# Designing a minibinder for a nuclear transport factor 2 family protein

Target, a nuclear transport factor 2 family protein from Alphaproteobacteria: MTVELPGPERLAIEWQCERLVRRFALLSDAGDADGLAALFTEDGVFARPTRPDQPVRGREAIRAAFAARPRDRLTRHFCANTVIDVLGPDRARGHSYVALYTGSAGTGAQGAAAPAADPVQLVGEYRDTFALVDGQWHIAERIGSVTFSFKGASS

Starting binder: GLREIVRRVREELEAGKADKSEAHNVLKMIIDFFAKEGPEGPEELERRLDEIHLHWLTDDYSPEILKETADVFGEAAEFLERVERESR

Predicted starting complex, target first:
Amino acid sequence: MTVELPGPERLAIEWQCERLVRRFALLSDAGDADGLAALFTEDGVFARPTRPDQPVRGREAIRAAFAARPRDRLTRHFCANTVIDVLGPDRARGHSYVALYTGSAGTGAQGAAAPAADPVQLVGEYRDTFALVDGQWHIAERIGSVTFSFKGASS
Amino acid sequence: GLREIVRRVREELEAGKADKSEAHNVLKMIIDFFAKEGPEGPEELERRLDEIHLHWLTDDYSPEILKETADVFGEAAEFLERVERESR
Repeated sequence: MTVELPGPERLAIEWQCERLVRRFALLSDAGDADGLAALFTEDGVFARPTRPDQPVRGREAIRAAFAARPRDRLTRHFCANTVIDVLGPDRARGHSYVALYTGSAGTGAQGAAAPAADPVQLVGEYRDTFALVDGQWHIAERIGSVTFSFKGASS
Repeated sequence: GLREIVRRVREELEAGKADKSEAHNVLKMIIDFFAKEGPEGPEELERRLDEIHLHWLTDDYSPEILKETADVFGEAAEFLERVERESR
């Protein structure tokens, strides 16, 4: 049975869930597979934007999937337009846009010049569900999709 | 050359031994070859290259993706061999 939450409680839930969206991006970009997996519930579900129908299930499987990333990968996930819908005191859902920029450390000059980005970049979306577990909010499901890709000039 | 590198990395992908950074670089080299006005290439091959690249951009190293990558590399190597033969 769904009960309307007081305004301050609702705002706190929205804030906590939005922080998880931002933490996912930062931890993914930092290559911190352990920290990223810890954002999920133990039975959490993650589907990459490019394969929404092929989820990775379970916190350990999610950790392993992100731990497989090569060390020289450079990514920046920019998350925007995040809306959190509070469903109850222990459940919420979210929808956000993501722009993913990528490159590799070994593709550019050393020193002052940054490496070039990969020739194809992604704009997509995440649809999330969140759960309160032991007093902390977690991602229960994060399902990505690709809206479009774009190409940069290459030399 | 590029054909030899593509064939070697394809074999390594099929054997489960490929270095992911190297495979990603080879994928970018193939894409760059077509972008730099290579011979008129098969549209389907270029489409598959772009799709596979999106999976690599999201760090998807599942067996299905690695197998499709190896398949696309095989087709690219066959195309490159034909181009080299016709250039002789």

All structures and binding outcomes here are model predictions, not measurements.

## Round 1: S62N

Should the binder carry S62N, its predicted affinity falls sharply. In the starting design, loop residue S62 hydrogen-bonds to the target's R51. Asparagine is also polar, but its larger amide may not suit that geometry. The model cannot place this variant reliably, so there are no new contacts to inspect.

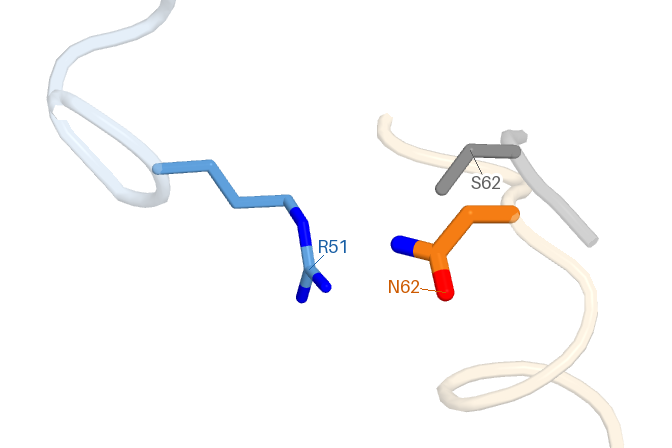
S62N near target R51, with the old side chain gray, the new one orange and target residues blue. Throughout, dashed lines are the polar contacts of just the one model drawn; the discussion ignores those that don't recur across predictions.

## Round 2: S21N+L54Y

If the binder is given S21N+L54Y, it is predicted to bind far worse. S21, in helix 2, hydrogen-bonds to target D72, while L54, in helix 3, only grazes target T50, V120, L122 and S149. Asparagine could disrupt the bond, or tyrosine could crowd its neighbours. No dependable complex emerges to settle it.

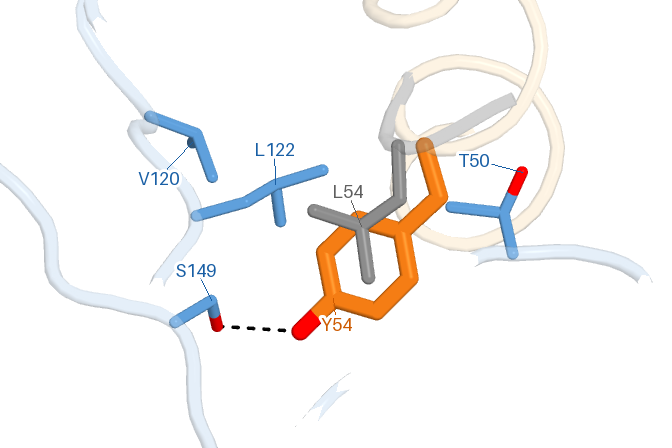
L54Y among target T50, V120, L122 and S149.

## Round 3: D60E+E64P

The predicted outcome of D60E+E64P is a large loss of affinity. Loop residue D60 forms salt bridges with target R48 and R51, and E64, in helix 4, also pairs with R51. Glutamate keeps the charge at 60 but extends its reach, while proline removes the charge at 64 and restricts the backbone. Either could matter, and the variant's placement is too uncertain to say.

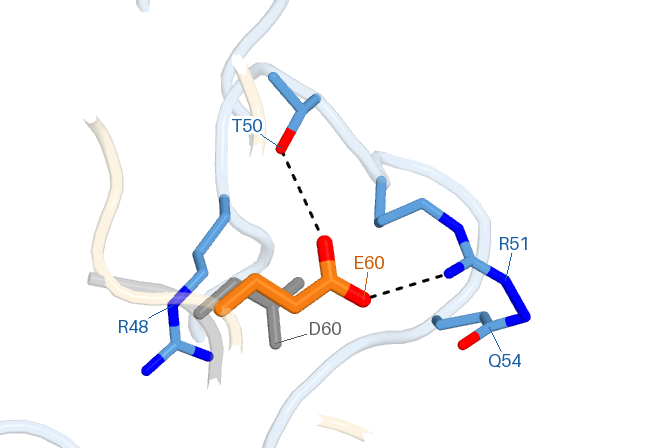
D60E with target R48, T50, R51 and Q54.

## Round 4: D32E+I65L

The modelled consequence of D32E+I65L for complex formation is a loss. Position 32, in helix 2, goes from brushing target S154 to having no stable contact. In helix 4, I65 rests against target R51, which leucine hardly reaches. The binder also loses D60's packing against target R48 and S62's hydrogen bond to R51, suggesting a disturbance of the nearby loop.

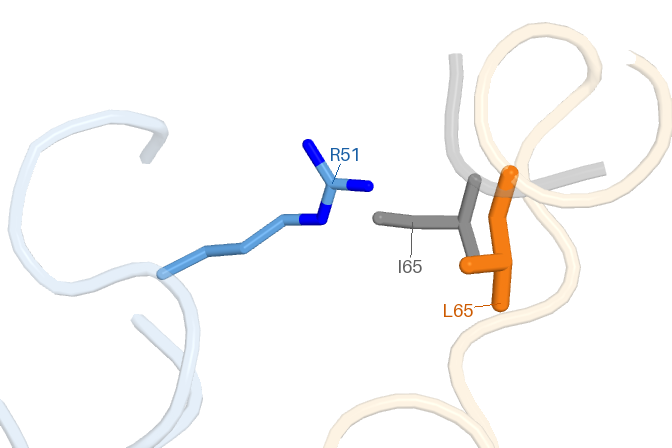
I65L beside target R51.

## Round 5: L57N

L57N is predicted to strengthen binding. In helix 3, L57 lies against target D118 and V120, with its backbone hydrogen-bonded to target R73. Asparagine instead packs against target T102 and hydrogen-bonds to both T102 and the backbone of V120. An amide plausibly satisfies polar groups that leucine's side chain cannot.

Binder residues K28, I31 and D50 also gain packing against target D118, P119 and V120, respectively, although the binder's D59 loses its salt bridge to R73. This design becomes the current lead.

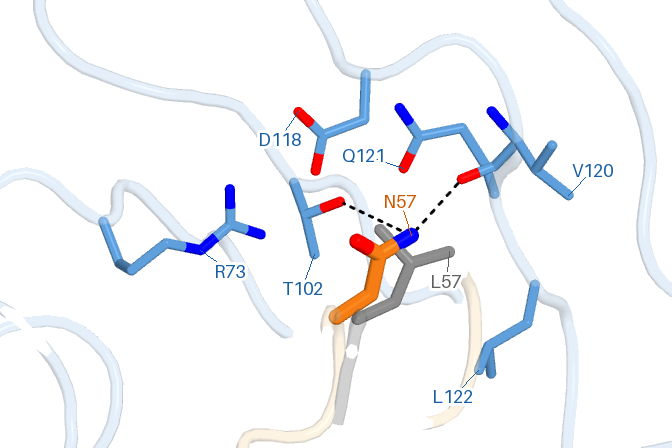
L57N amid target R73, T102, D118, V120, Q121 and L122.

## Round 6: S21N+D50M

For S21N+D50M, predicted binding is far lower than the current lead's. Methionine cannot reproduce the salt bridge between D50, in helix 3, and target K151, and asparagine again replaces the serine bonded to target D72. The model finds no convincing arrangement. S21N is shared with round 2, which makes it a suspect without isolating it.

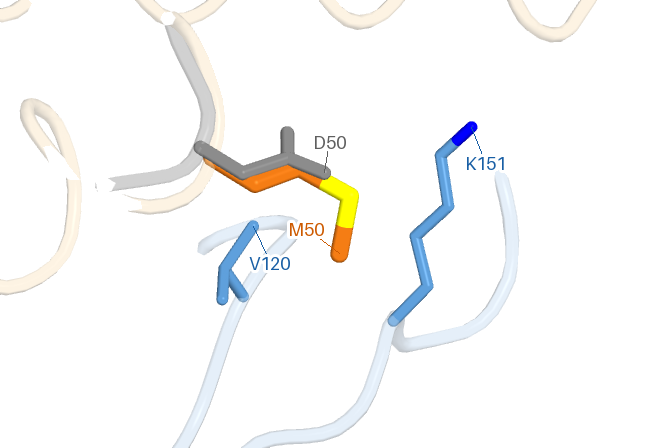
D50M near target V120 and K151.

## Round 7: I65L

Should the binder carry I65L without D32E, its affinity is still expected to fall. As in round 4, leucine makes only glancing contact with target R51, and the binder loses the D60 packing and S62 hydrogen bond. The residues are isomers, so shape is the likely issue: isoleucine's branch near the backbone seems to fit the arginine better.

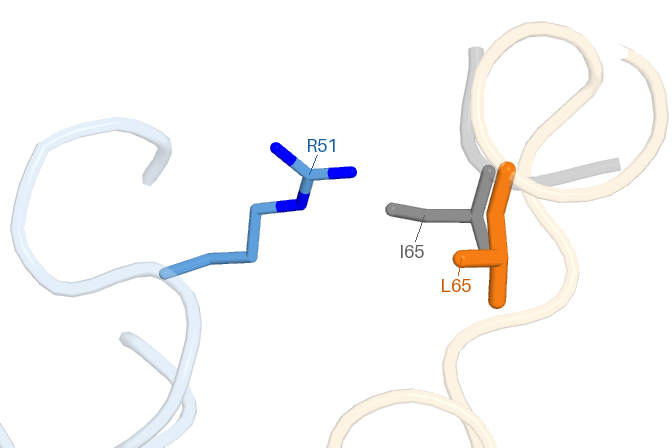
I65L next to target R51.

## Round 8: H55S

If the binder is given H55S, it is predicted to bind worse. H55, in helix 3, hydrogen-bonds to target T50 and lays its ring against T50 and R51. Serine scarcely reaches T50, and new packing between binder T58 and target R48 apparently fails to compensate. The ring probably matters for its size as well as its polarity.

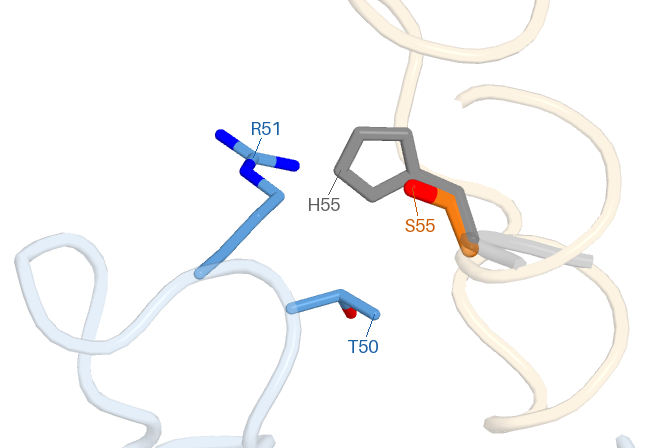
H55S with target T50 and R51.

## Round 9: K20P+N57I

The predicted outcome of K20P+N57I is a loss of affinity. In helix 2, proline gives up most of K20's packing against target P70. Isoleucine at 57 nestles against target L100, T102, Q121 and L122, but lacks asparagine's hydrogen bonds. The binder's H53 picks up a bond to the target's V120 backbone, while its H24 and L54 lose packing against target R73 and Q121. The added hydrophobic contact seems insufficient, though either change could be responsible.

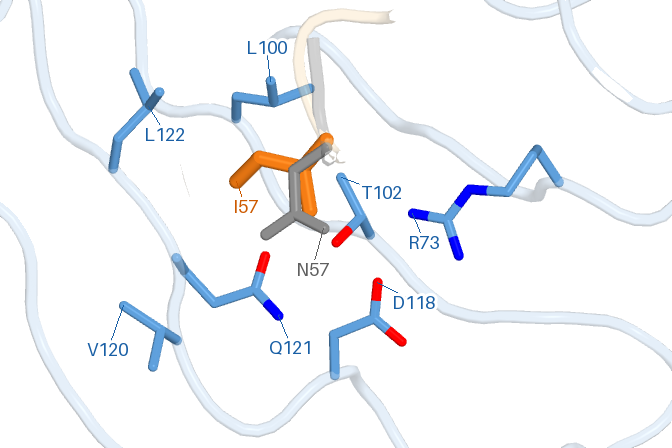
N57I surrounded by target R73, L100, T102, D118, V120, Q121 and L122.

## Round 10: D60S+S62N

For complex formation, D60S+S62N brings a large modelled loss. S60 hydrogen-bonds to target T50 and touches R51, but D60's salt bridge to R51 is gone. N62 bonds to target Q54 in place of R51. Farther away, binder N57 loses its bond to target T102 while gaining contacts with R73 and D118, and binder K20 and Y61 lose packing against target P70 and A68. Redirecting this loop appears to shift much of the interface.

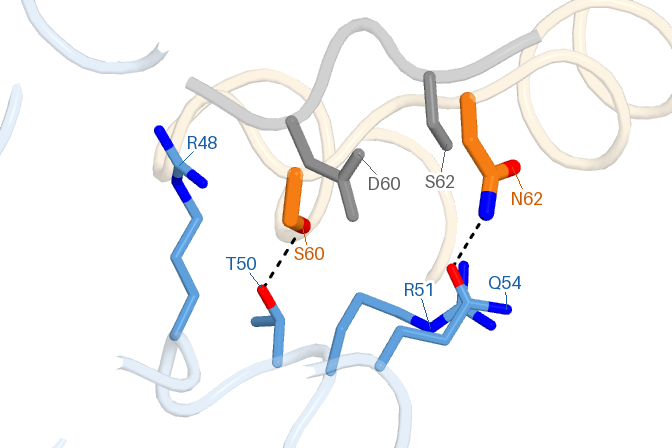
D60S and S62N with target R48, T50, R51 and Q54.

## Round 11: G38K+E68A

G38K+E68A strengthens binding in the prediction. Neither loop position 38 nor position 68, in helix 4, makes lasting contact with the target before or after, and binder D59 loses a salt bridge to target R69. The contacts do not explain the gain. Alanine's preference for helices or the more positive net charge might contribute. Both changes join L57N in the current lead.

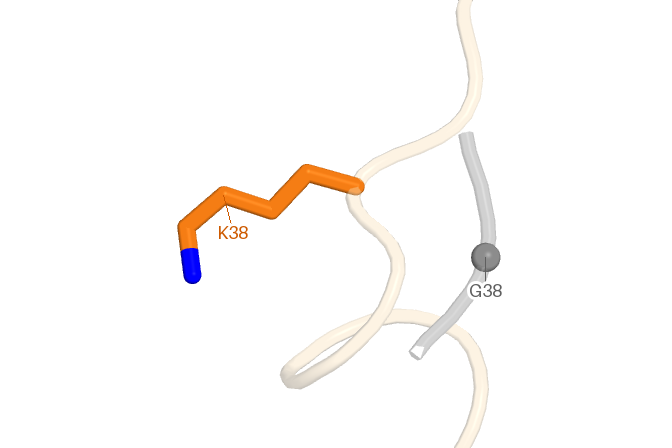
G38K, with the old binder overlaid on the new pose and no target residue close enough to draw.

## Round 12: K17E+T58V

For K17E+T58V, predicted binding is lower. Loop position 17 reverses charge but has no persistent target contact either way. In helix 3, valine keeps T58's backbone hydrogen bond to target R48, but trades the hydrogen bond to target T50 for packing against R48 and T50.

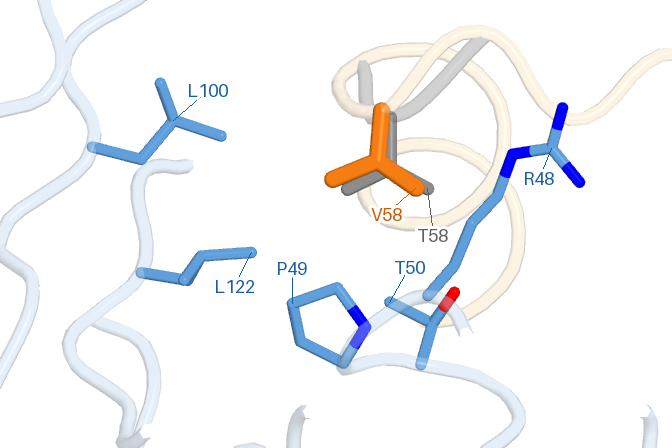
T58V near target R48, P49, T50, L100 and L122.

## Round 13: T58V

Should the binder carry T58V alone, its computed affinity also falls. The contacts at 58 match round 12, so K17E is not needed for a loss. Valine resembles threonine with a methyl replacing the hydroxyl. In this background, the extra packing apparently does not repay the missing bond to target T50.

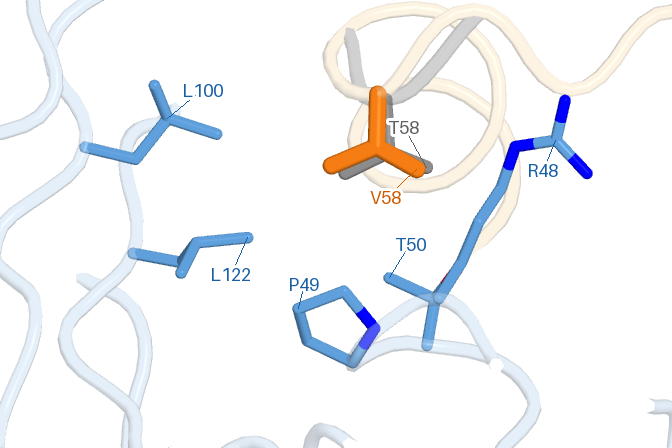
T58V alone, with target R48, P49, T50, L100 and L122.

## Round 14: H53L+N57Q

If the binder is given H53L+N57Q, it is expected to bind worse. In helix 3, leucine keeps H53's contacts with target P119 and V120 but not D118. Glutamine retains N57's bonds to target T102 and the V120 backbone, but drops the bond to R73 that N57 makes in the current lead. Binder L54 also loses contact with target Q121. The longer amide may fit less neatly, though its effect cannot be separated from H53L's.

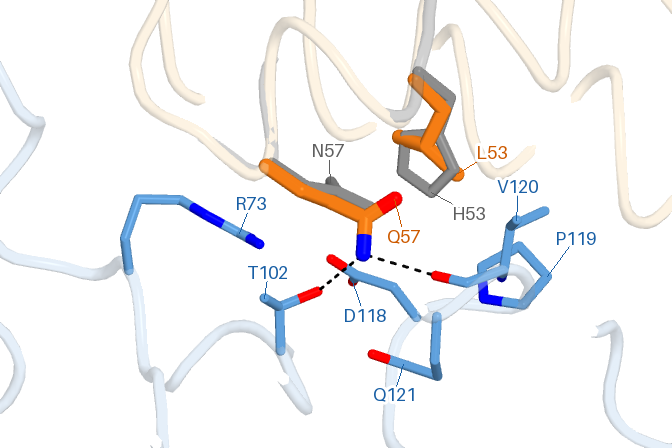
N57Q and H53L with target R73, T102, D118, P119, V120 and Q121.

## Round 15: N57D+D59N

The prediction for N57D+D59N is a large loss of affinity. D57 forms a salt bridge with target R73 and still bonds to T102, but loses the bond to the V120 backbone and sits near the target's negative D118. Charge repulsion and the loss of the amide donor are plausible causes. In the loop, N59 keeps D59's backbone bond to target R48 and packing against R69, though removing a negative charge among these arginines may also hurt.

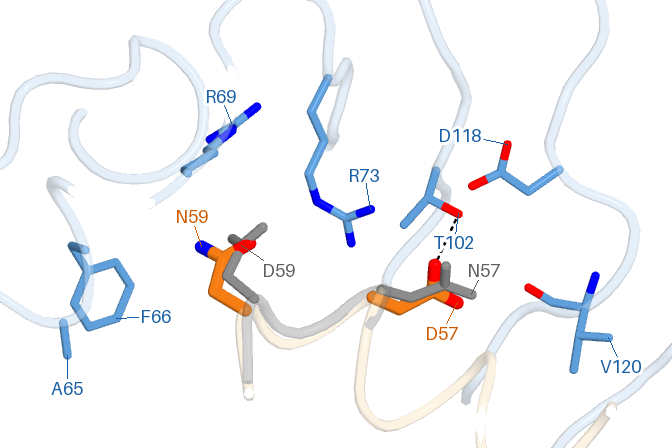
N57D and D59N with target A65, F66, R69, R73, T102, D118 and V120.

## Round 16: P42S+T58V

The modelled consequence of P42S+T58V for complex formation is a gain. Position 42, in helix 3, has no regular target contact as either residue. V58 again forgoes the hydrogen bond to target T50, but now packs against P49 as well as R48 and T50. Binder W56 gains a backbone bond to target R73, D59 regains its salt bridge there, and K28 is no longer close to that like charge. Binder H53 and L54 lose packing against target P119 and Q121.

Since T58V alone is unfavorable, P42S makes the difference, perhaps by letting helix 3 settle differently. P42S is never tried alone, so valine's own contribution remains unclear. Both changes are kept.

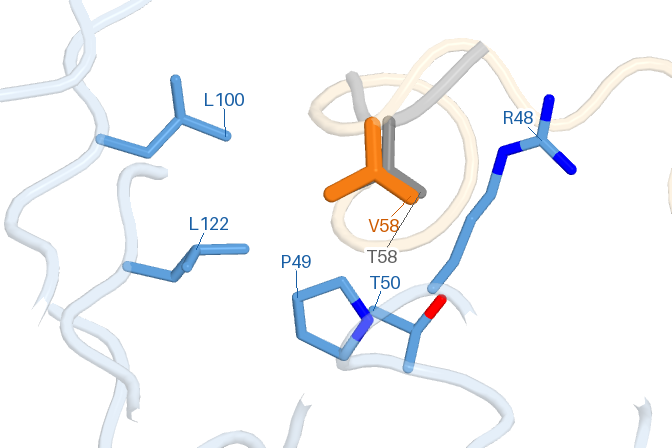
T58V from the P42S+T58V design, with target R48, P49, T50, L100 and L122.

## What the target wants from a binder

The best design carries G38K+P42S+L57N+T58V+E68A. It has a confidently modelled interface and is predicted to bind far better than the start.

Final binder: GLREIVRRVREELEAGKADKSEAHNVLKMIIDFFAKEKPEGSEELERRLDEIHLHWNVDDYSPEILKATADVFGEAAEFLERVERESR

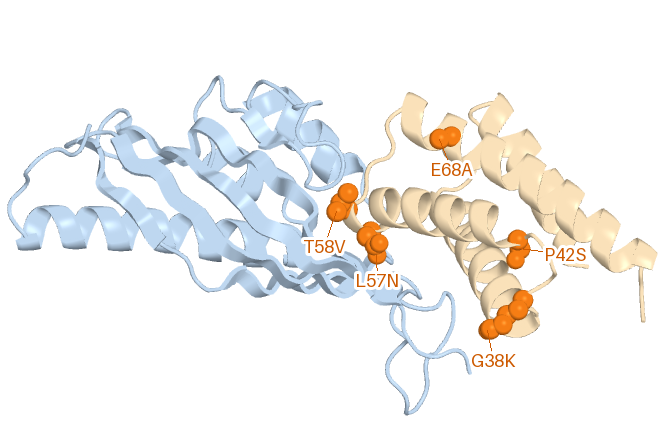
The whole final complex, with the target pale blue, the binder pale orange and side chains that differ from the start as orange spheres.

The predictions favor a short, neutral amide at binder position 57, bonding to target T102 and the V120 backbone. Around target T50 and R51, they favor histidine at 55, serine at 62 and isoleucine at 65, each supported by a single-change comparison. Valine at 58 is favored only alongside P42S.

Paired changes give weaker support for keeping binder D59 and D60 by the target's arginines, D50 opposite K151, S21 against D72, K20 against P70, and H53 and L54 along V120.

The predictions argue against a negative charge at binder position 57, shrinking H55, or reshaping the residues facing target R51, even conservatively. They also suggest that positions away from the target matter, and that a change's value can depend on the rest of the binder.